# Nanobody replacements against a FeoA-like protein

The target is a bacterial ferrous iron transporter FeoA-like domain-containing protein.

Target sequence: MKRGLLPLTMVVPGKEVILVSITGGRGLRVRLTDMGLSEGMKLKVIHSHRRGPCIILVGGTRLILGYGMAQKILVRETITSGEDQQ

Starting nanobody, numbered sequentially along the chain: EVQLVESGGGLVQPGGSLTLSCAASGFTYSNYYDAWYRQAPGKKRELVAAIDSAGRTYYMDSVKGRFTISRDNAKNSVYLQMNSLRAEDTAVYYCARQNNDDPGPPSWGQGTLVTVSS

In silico complex, binder last:
């Protein structure tokens, strides 16, 4: 389904997404929250290469997330970017 | 378990250059990325530049064209060449290494002070 979740690692650079869930357990959730990431936030992928770290922009702050960490962050594309195929 | 030691900081005039080094020792992940961060007094630590295991690089906008991150795998070292330095570049610079494949905290160095002042 086009509105389903995808890992942050699958987002094309330049896209804005909504953080929906963190699957890596409480320790990772706490660490990401301490970095300023929480569910419901909008973020933009600035830089991403295949199997490399991901750089995102959240509220004007740039964060770098390793590939393994980013795989555990599930996001949804924003509604305004969805060309609908109902 | 990886140890990181920064060096090369110092006092430099605006427009000058410095090369920072980060020597790594101990265990090294097979897939990792290195980054330079900086922290000015009263400010949050900010990402300056990063280099991944494939040699791909990232720079914050304010340093693009002035700073270059590089890595020498034979010496297990990461460098930050800083040119055209400005007063706003004054900060303690830290290197960090992080496993790219598994979630976990980075290893940090203890930092090296760069002061840009006339």
């Amino acid at each position: 389904m086009k509105r389903g979740l995808l890992p942050l690692t699958m987002v094309v650079p330049g896209k804005e997404v909504i953080l929906v869930s963190i699957t890596g357990g409480r320790g990772l959730r706490v660490r990401l929250t301490d970095m300023g990431l929480s569910e419901g936030m909008k973020l933009k992928v600035i830089h991403s290469h295949r199997r490399g770290p991901c750089i995102i922009l959240v509220g004007g702050t740039r964060l770098i997330l390793g590939y393994g960490m980013a795989q555990k962050i599930l996001v949804r594309e924003t509604i305004t970017s969805g060309e609908d195929q109902q | 378990e990886v140890q990181l030691v920064e060096s090369g900081g110092g006092l430099v005039q605006p427009g000058g250059s410095l090369t920072l080094s980060c020597a790594a020792s101990g265990f090294t992940y097979s897939n990792y990325y290195d980054a330079w961060y900086r922290q000015a007094p009263g400010k949050k630590r900010e990402l300056v530049a990063a280099i991944d295991s494939a040699g791909r690089t990232y720079y914050m906008d304010s340093v693009k064209g002035r700073f270059t991150i590089s890595r020498d795998n034979a010496k297990n070292s990461v460098y930050l060449q800083m040119n055209s330095l400005r007063a706003e570049d004054t900060a303690v610079y830290y290197c960090a290494r992080q496993n790219n494949d598994d979630p976990g905290p980075p290893s940090w160095g203890q930092g090296t002070l760069v002061t840009v002042s006339s």

All structures and outcomes here are computed predictions, with no binding measurements behind them.

## Trial 1: N100D

N100D replaces Asn100 in the binder's CDR3, which hydrogen-bonds to the target backbone at Arg51, Tyr67 and Gly68 and rests against Gly52 and Tyr67. Per the model, the replacement probably lowers affinity sharply. No reliable binding arrangement emerges. Unlike asparagine, aspartate has no side-chain hydrogen-bond donor, which the target backbone may require.

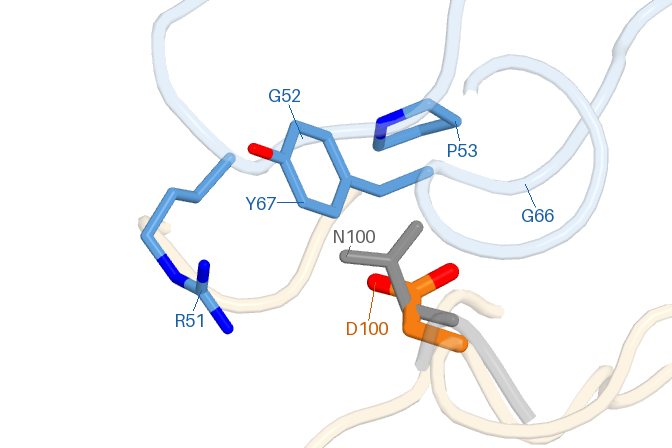
N100D overlaid on the earlier pose, with the old side chain gray, the new one orange, and target Arg51, Gly52, Pro53, Gly66 and Tyr67 blue. In every panel, a dashed line is a polar contact in that particular model; the text goes by what most predictions agree on, which may be fewer bonds.

## Trial 2: D101N

D101N neutralizes the binder's Asp101, a CDR3 residue salt-bridged to target Arg51. As modeled, it appears to impair binding. Asn101 only grazes target Gly68, and binder Asn100 stops packing against target Tyr67. Losing the charge pair is a plausible cause.

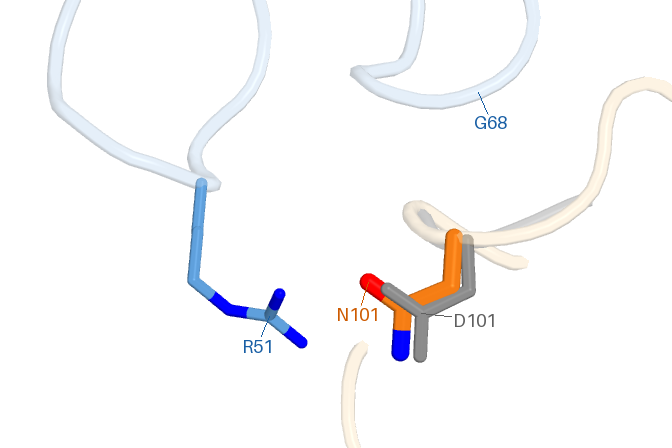
D101N with target Arg51 and Gly68.

## Trial 3: Y58V and G104Y

Y58V shrinks the binder's CDR2 Tyr58, which lies against target His47 and Ile55 and hydrogen-bonds to Arg62. G104Y enlarges a CDR3 glycine that skims target Arg31 and Met69. The pair is predicted to be unfavorable for binding. Val58 keeps only target Ile55, while Tyr104 meets target Leu28 and Arg31. The added packing may not make up for the missing CDR2 ring.

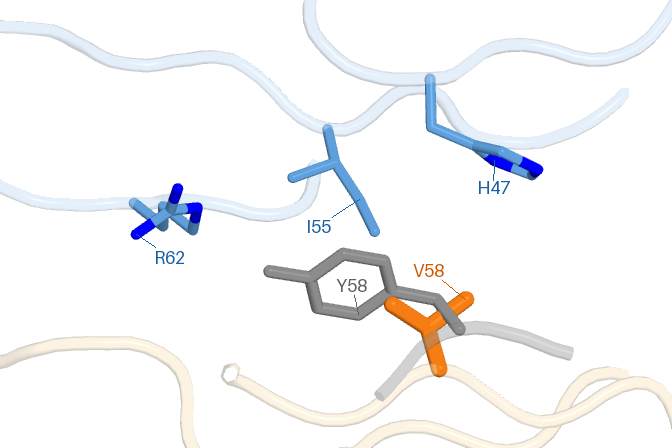
Y58V with target His47, Ile55 and Arg62.

## Trial 4: Y33L and P103D

Y33L replaces the binder's CDR1 Tyr33, which contacts target Pro53, Ile64 and Gly66 and hydrogen-bonds to the Gly66 backbone. P103D replaces a CDR3 proline lying against target Leu28, Gly68, Met69 and Lys72. This binder is expected to bind more strongly than the starting design, and both replacements enter the baseline, the best design so far.

Leu33 retains target Pro53 and Ile64. Asp103 forms salt bridges with target Arg31 and Lys72, and its backbone also bonds to Arg31. Binder Tyr37 engages target Ile64, although binder Asp101 loses its salt bridge. An acid between basic helix residues likely helps, but neither replacement is tested alone.

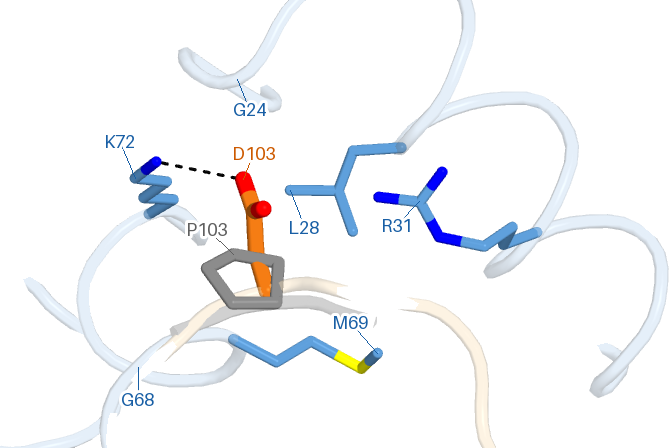
P103D with target Gly24, Leu28, Arg31, Gly68, Met69 and Lys72.

## Trial 5: Y58V and D102N

Y58V removes the binder ring that now covers target His47, Pro53 and Ile55, and D102N neutralizes a CDR3 residue in faint contact with target Gly68 and Met69. The combination merits a look because it severely impairs predicted binding. The model finds no dependable placement. Val58, shared with trial 3, is the likelier cause, though Asn102 may contribute.

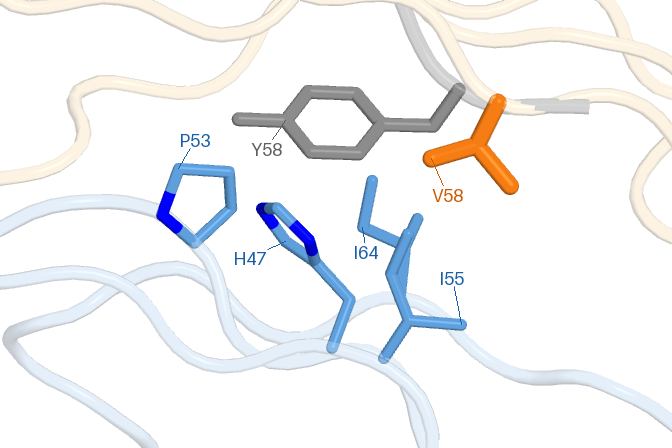
Y58V with target His47, Pro53, Ile55 and Ile64.

## Trial 6: Y58I

Y58I changes only the binder tyrosine over target His47, Pro53 and Ile55. Predicted binding trails that of the baseline by a wide margin, and the complex is too uncertain to assign contacts. Hydrophobicity alone seems insufficient here, perhaps because a branched chain cannot reproduce a ring's flat face.

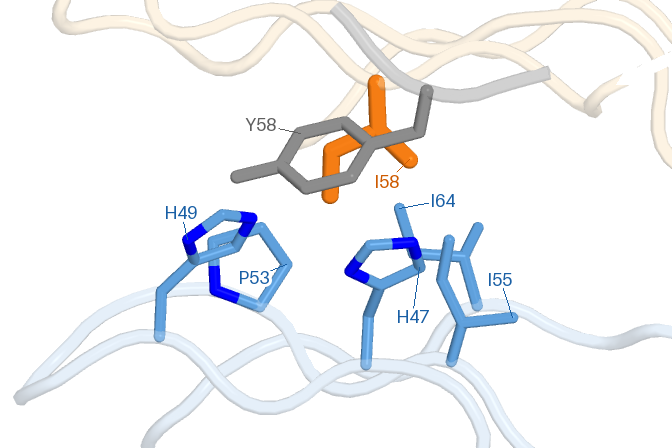
Y58I with target His47, His49, Pro53, Ile55 and Ile64.

## Trial 7: A35Y and R56H

A35Y enlarges a binder CDR1 alanine that just reaches target Ile64. R56H shortens a CDR2 arginine that touches and hydrogen-bonds to target His49. Per the model, the pair probably lowers affinity. His56 keeps the contact but not the bond. Tyr35 settles against target Ile64 as binder Tyr37 lets go of it, so the new ring may merely displace an existing partner.

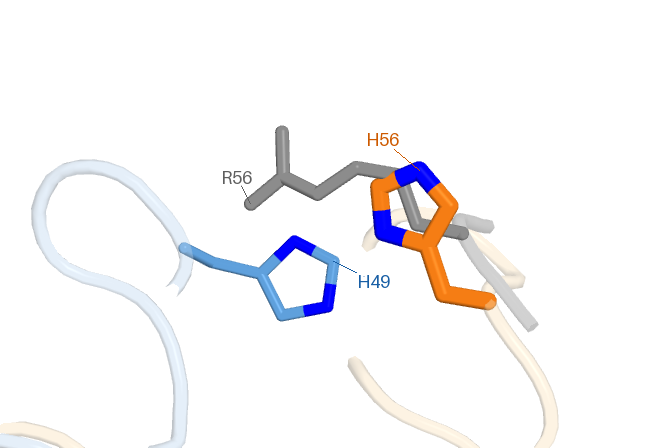
R56H with target His49.

## Trial 8: Q98G and N100D

Q98G removes a binder CDR3 side chain that hydrogen-bonds to the target backbone at Ile64 and Gly66. N100D alters the asparagine bonded to target Arg51, Tyr67 and Gly68. Modeled together, they appear to impair binding greatly. No trustworthy pose results, possibly because both replacements remove amide donors that face the target backbone.

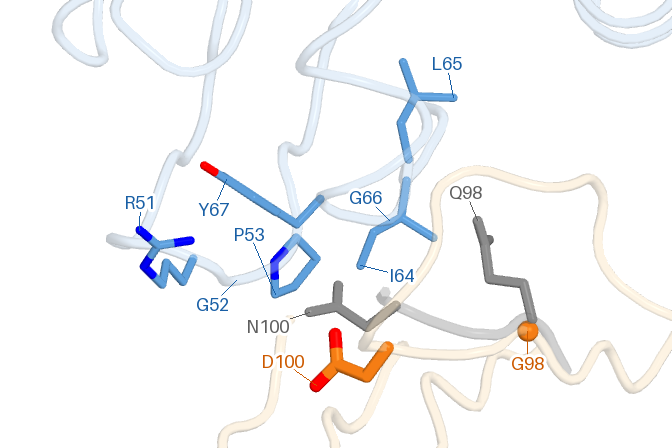
Q98G and N100D overlaid on the earlier pose, with target Arg51, Gly52, Pro53, Ile64, Leu65, Gly66 and Tyr67.

## Trial 9: N100L

N100L puts a similarly sized nonpolar group where the binder's amide bonds to the backbone of target Arg51 and Tyr67. It is predicted to be highly unfavorable for binding. Leu100 fits against target Gly52, Pro53 and Gly66 and keeps its main-chain bonds, but the side-chain bonds vanish. Filling the space apparently cannot substitute for them.

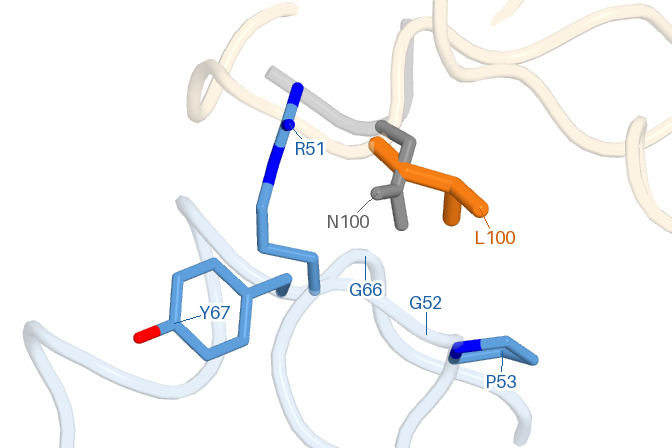
N100L with target Arg51, Gly52, Pro53, Gly66 and Tyr67.

## Trial 10: L33Y and Y58R

L33Y restores tyrosine where the binder's leucine touches target Pro53 and Ile64, and Y58R replaces the ring on target His47, Pro53 and Ile55. This binder is expected to bind far more weakly than the baseline. Its position on the target is unresolved. Since the starting design accommodates Tyr33, suspicion falls on the flexible, charged Arg58.

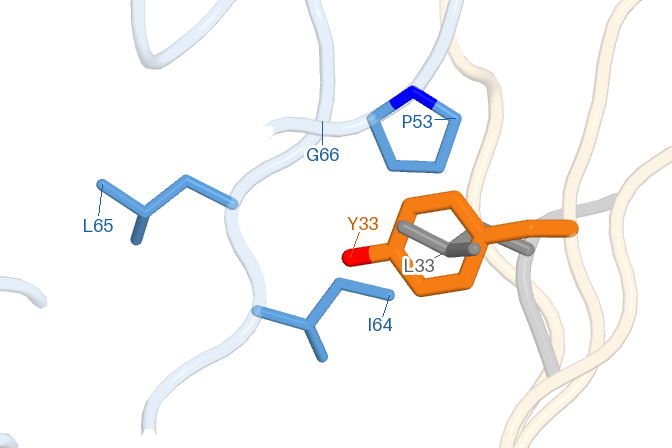
L33Y with target Pro53, Ile64, Leu65 and Gly66.

## Trial 11: N100D

N100D returns alone, now alongside binder Leu33 and Asp103, replacing the same link to target Arg51, Gly52, Tyr67 and Gly68. In this setting it impairs predicted binding. Asp100 keeps only a main-chain bond to target Gly68, and binder Asp103 loses its bonds to target Arg31. This again suggests that the amide is needed.

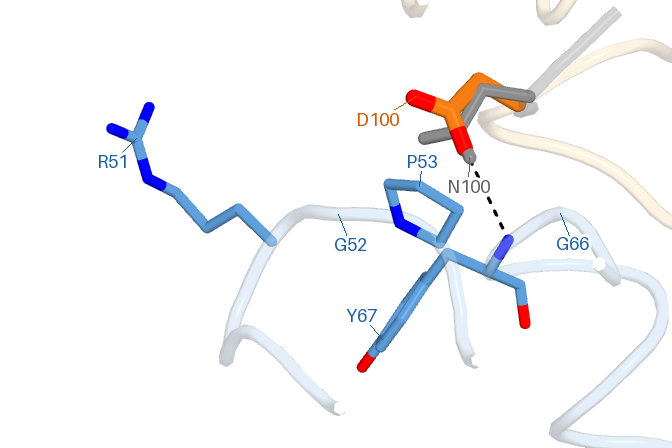
N100D with target Arg51, Gly52, Pro53, Gly66 and Tyr67.

## Trial 12: Q98Y and D103K

Q98Y replaces the binder glutamine bonded to the backbone of target Ile64 and Gly66, and D103K reverses the charge paired with target Arg31 and Lys72. Computed binding falls far behind the baseline. The binder shifts, with Tyr98 against target Pro53 and Ile64 and Lys103 holding target Arg31 only through its own backbone. Charge repulsion and lost hydrogen bonds could both contribute.

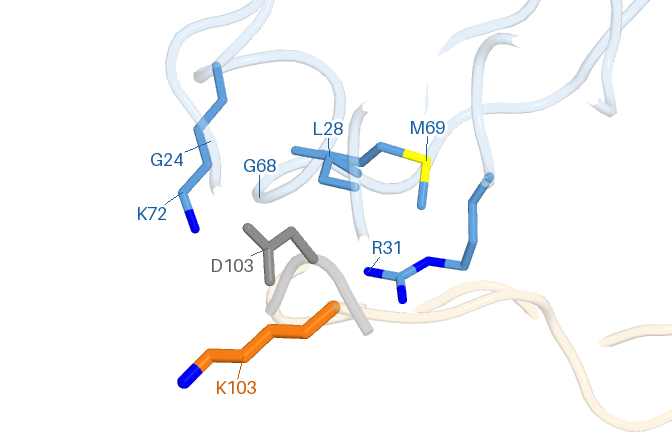
D103K with target Gly24, Leu28, Arg31, Gly68, Met69 and Lys72.

## Trial 13: Q98H and D101Y

Q98H alters the binder's link to the backbone of target Ile64 and Gly66, while D101Y replaces an aspartate that now only brushes target Gly68. Per the model, the pair probably lowers affinity substantially. The pose moves, His98 touches target Ile64 without the former bonds, and Tyr101 finds no lasting partner. Glutamine's reach and donor geometry may be hard to replace.

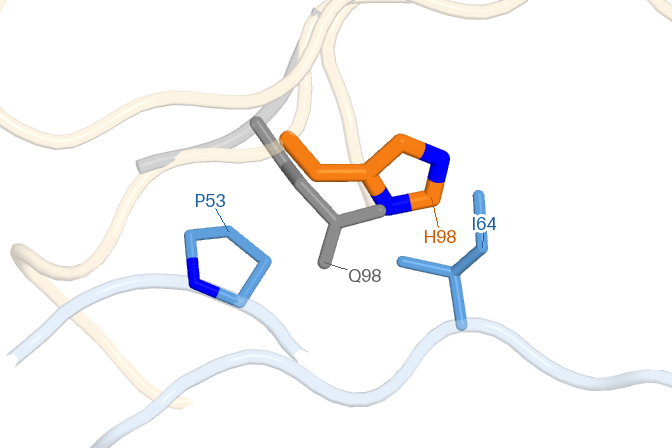
Q98H with target Pro53 and Ile64, the old binder overlaid on the new pose.

## Trial 14: D101H and P105E

D101H changes the binder aspartate skimming target Gly68, and P105E replaces a CDR3 proline resting on target Arg31. As modeled, they appear to impair binding severely. Glu105 gains a salt bridge to target Arg31, but His101 makes only glancing contacts, and binder framework residues Tyr37 and Leu47 lose bonds to the target strand. Removing proline may loosen the loop by more than a charge pair can offset.

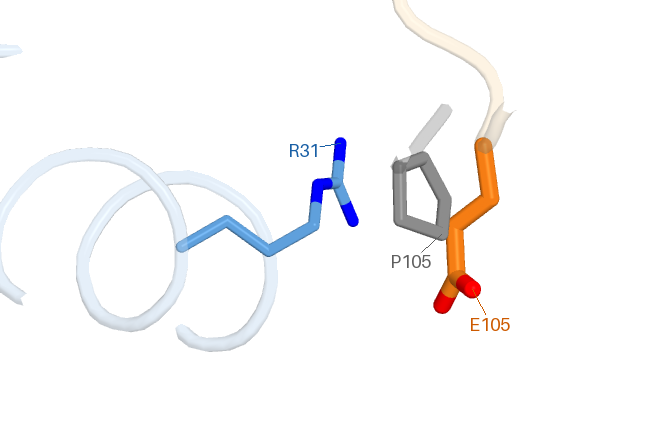
P105E with target Arg31.

## Trial 15: Y58S

Y58S keeps a hydroxyl but removes the binder ring that spans target His47, Pro53 and Ile55. It is predicted to be strongly unfavorable for binding. No convincing complex forms in the model, and serine is probably too small to cover this patch.

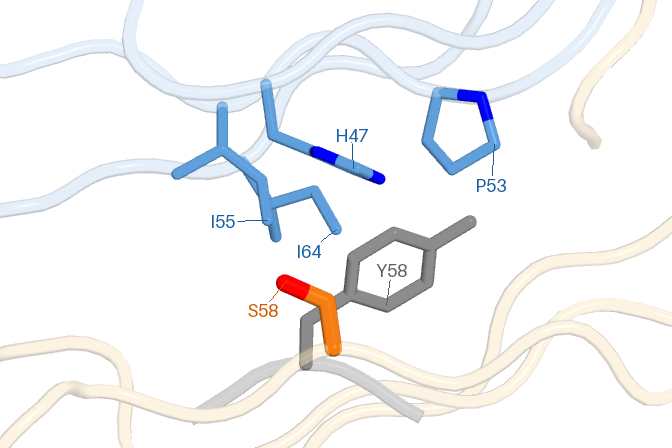
Y58S with target His47, Pro53, Ile55 and Ile64.

## Trial 16: L33F

L33F introduces an aromatic ring where the binder's leucine meets target Pro53 and Ile64. This binder is expected to bind more strongly than the baseline and takes its place. Phe33 keeps those contacts and adds target Gly66. Binder Tyr58 regains its bond to target Arg62, although binder Tyr37 and Leu47 lose their bonds to the target strand. The broader ring likely covers this nonpolar patch better.

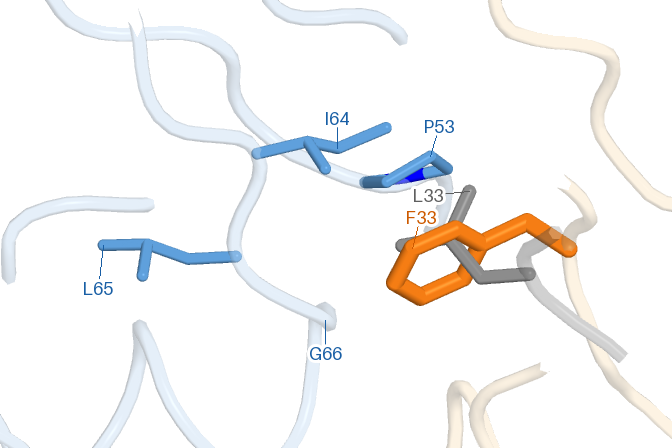
L33F with target Pro53, Ile64, Leu65 and Gly66.

## Trial 17: N100V and G104I

N100V replaces the binder amide bonded to the backbone of target Arg51 and Tyr67, and G104I enlarges the glycine near target Arg31 and Met69. The pair merits a look because it greatly impairs predicted binding. Val100 touches target Gly52 but has only main-chain bonds, and Ile104 scarcely reaches target Met69. The missing amide is a likely cause, though losing glycine may also strain the loop.

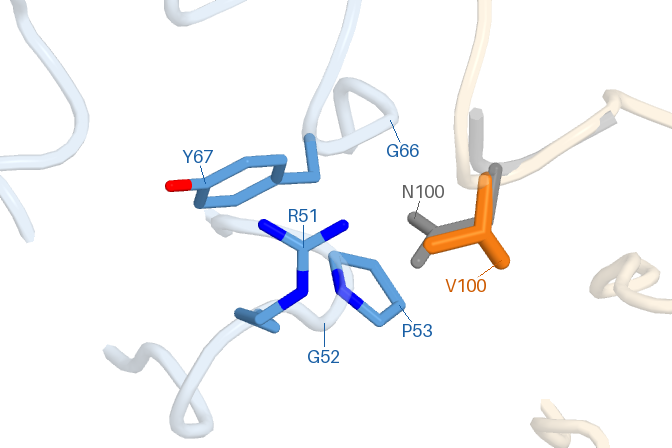
N100V with target Arg51, Gly52, Pro53, Gly66 and Tyr67.

## Trial 18: N100Y

N100Y places a large ring where the binder's asparagine nestles among target Arg51, Gly52, Tyr67 and Gly68. Predicted binding falls far short of the baseline. The model cannot place this variant with confidence. Tyrosine probably cannot reproduce the amide's bonds and may crowd the target loops.

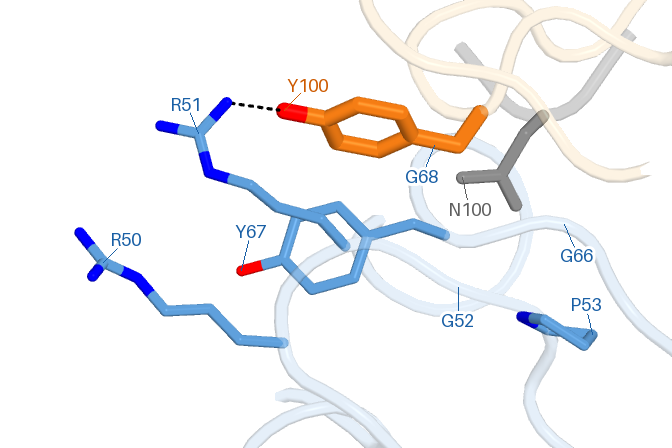
N100Y with target Arg50, Arg51, Gly52, Pro53, Gly66, Tyr67 and Gly68.

## Trial 19: Y58L

Y58L replaces the binder tyrosine that contacts target His47 and Ile55 and hydrogen-bonds to Arg62. Per the model, it probably lowers affinity sharply. Leu58 retains only target Ile55, and binder Asn100 and Asp102 lose bonds to the target backbone. The tyrosine may therefore help seat the whole binder, including CDR3.

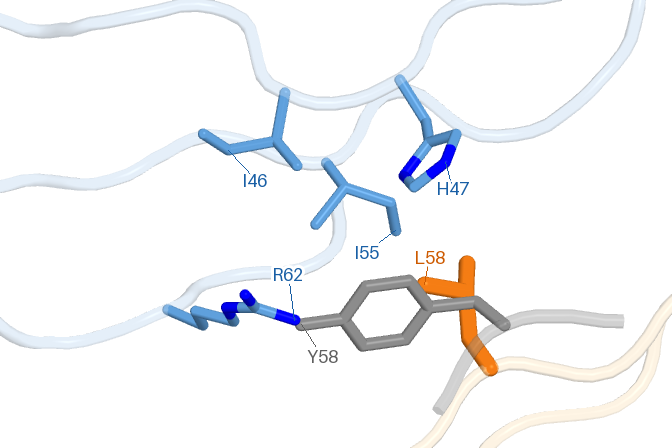
Y58L with target Ile46, His47, Ile55 and Arg62.

## Resulting design

The best design is that of trial 16, which differs from the start by Y33F and P103D. Its predicted binding is far better than the starting design's, with moderate confidence in the modeled interface.

Final sequence: EVQLVESGGGLVQPGGSLTLSCAASGFTYSNYFDAWYRQAPGKKRELVAAIDSAGRTYYMDSVKGRFTISRDNAKNSVYLQMNSLRAEDTAVYYCARQNNDDDGPPSWGQGTLVTVSS

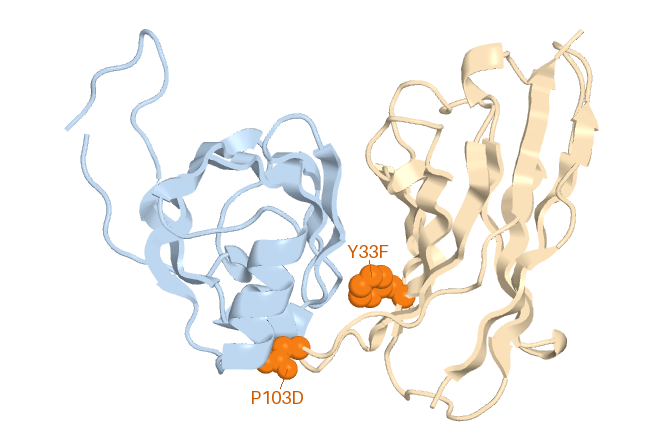
The whole final complex, with the target pale blue, the binder pale orange and the side chains changed by Y33F and P103D as orange spheres.

## What this target wants from a binder

The predictions favor keeping binder Asn100 and Tyr58, since every variant that changes either fares worse. Position 100 suits a compact amide that can donate hydrogen bonds to the target backbone at Arg51 and Tyr67, and acidic, aliphatic or bulky aromatic residues are disfavored. Position 58 suits tyrosine, with its ring over target His47 and Ile55 and its hydroxyl within reach of Arg62. Neither an aliphatic chain nor a small hydroxyl residue stands in for it.

At binder position 33, the predictions prefer phenylalanine to leucine against target Pro53, Ile64 and Gly66. They also favor an acid at binder position 103, near target Arg31 and Lys72, and retaining binder Gln98, Arg56 and Pro105, although that evidence comes entirely from paired replacements.

The main thing to avoid is trading these interactions for new contacts nearby. Several variants gain packing or a salt bridge and are still predicted to bind more weakly.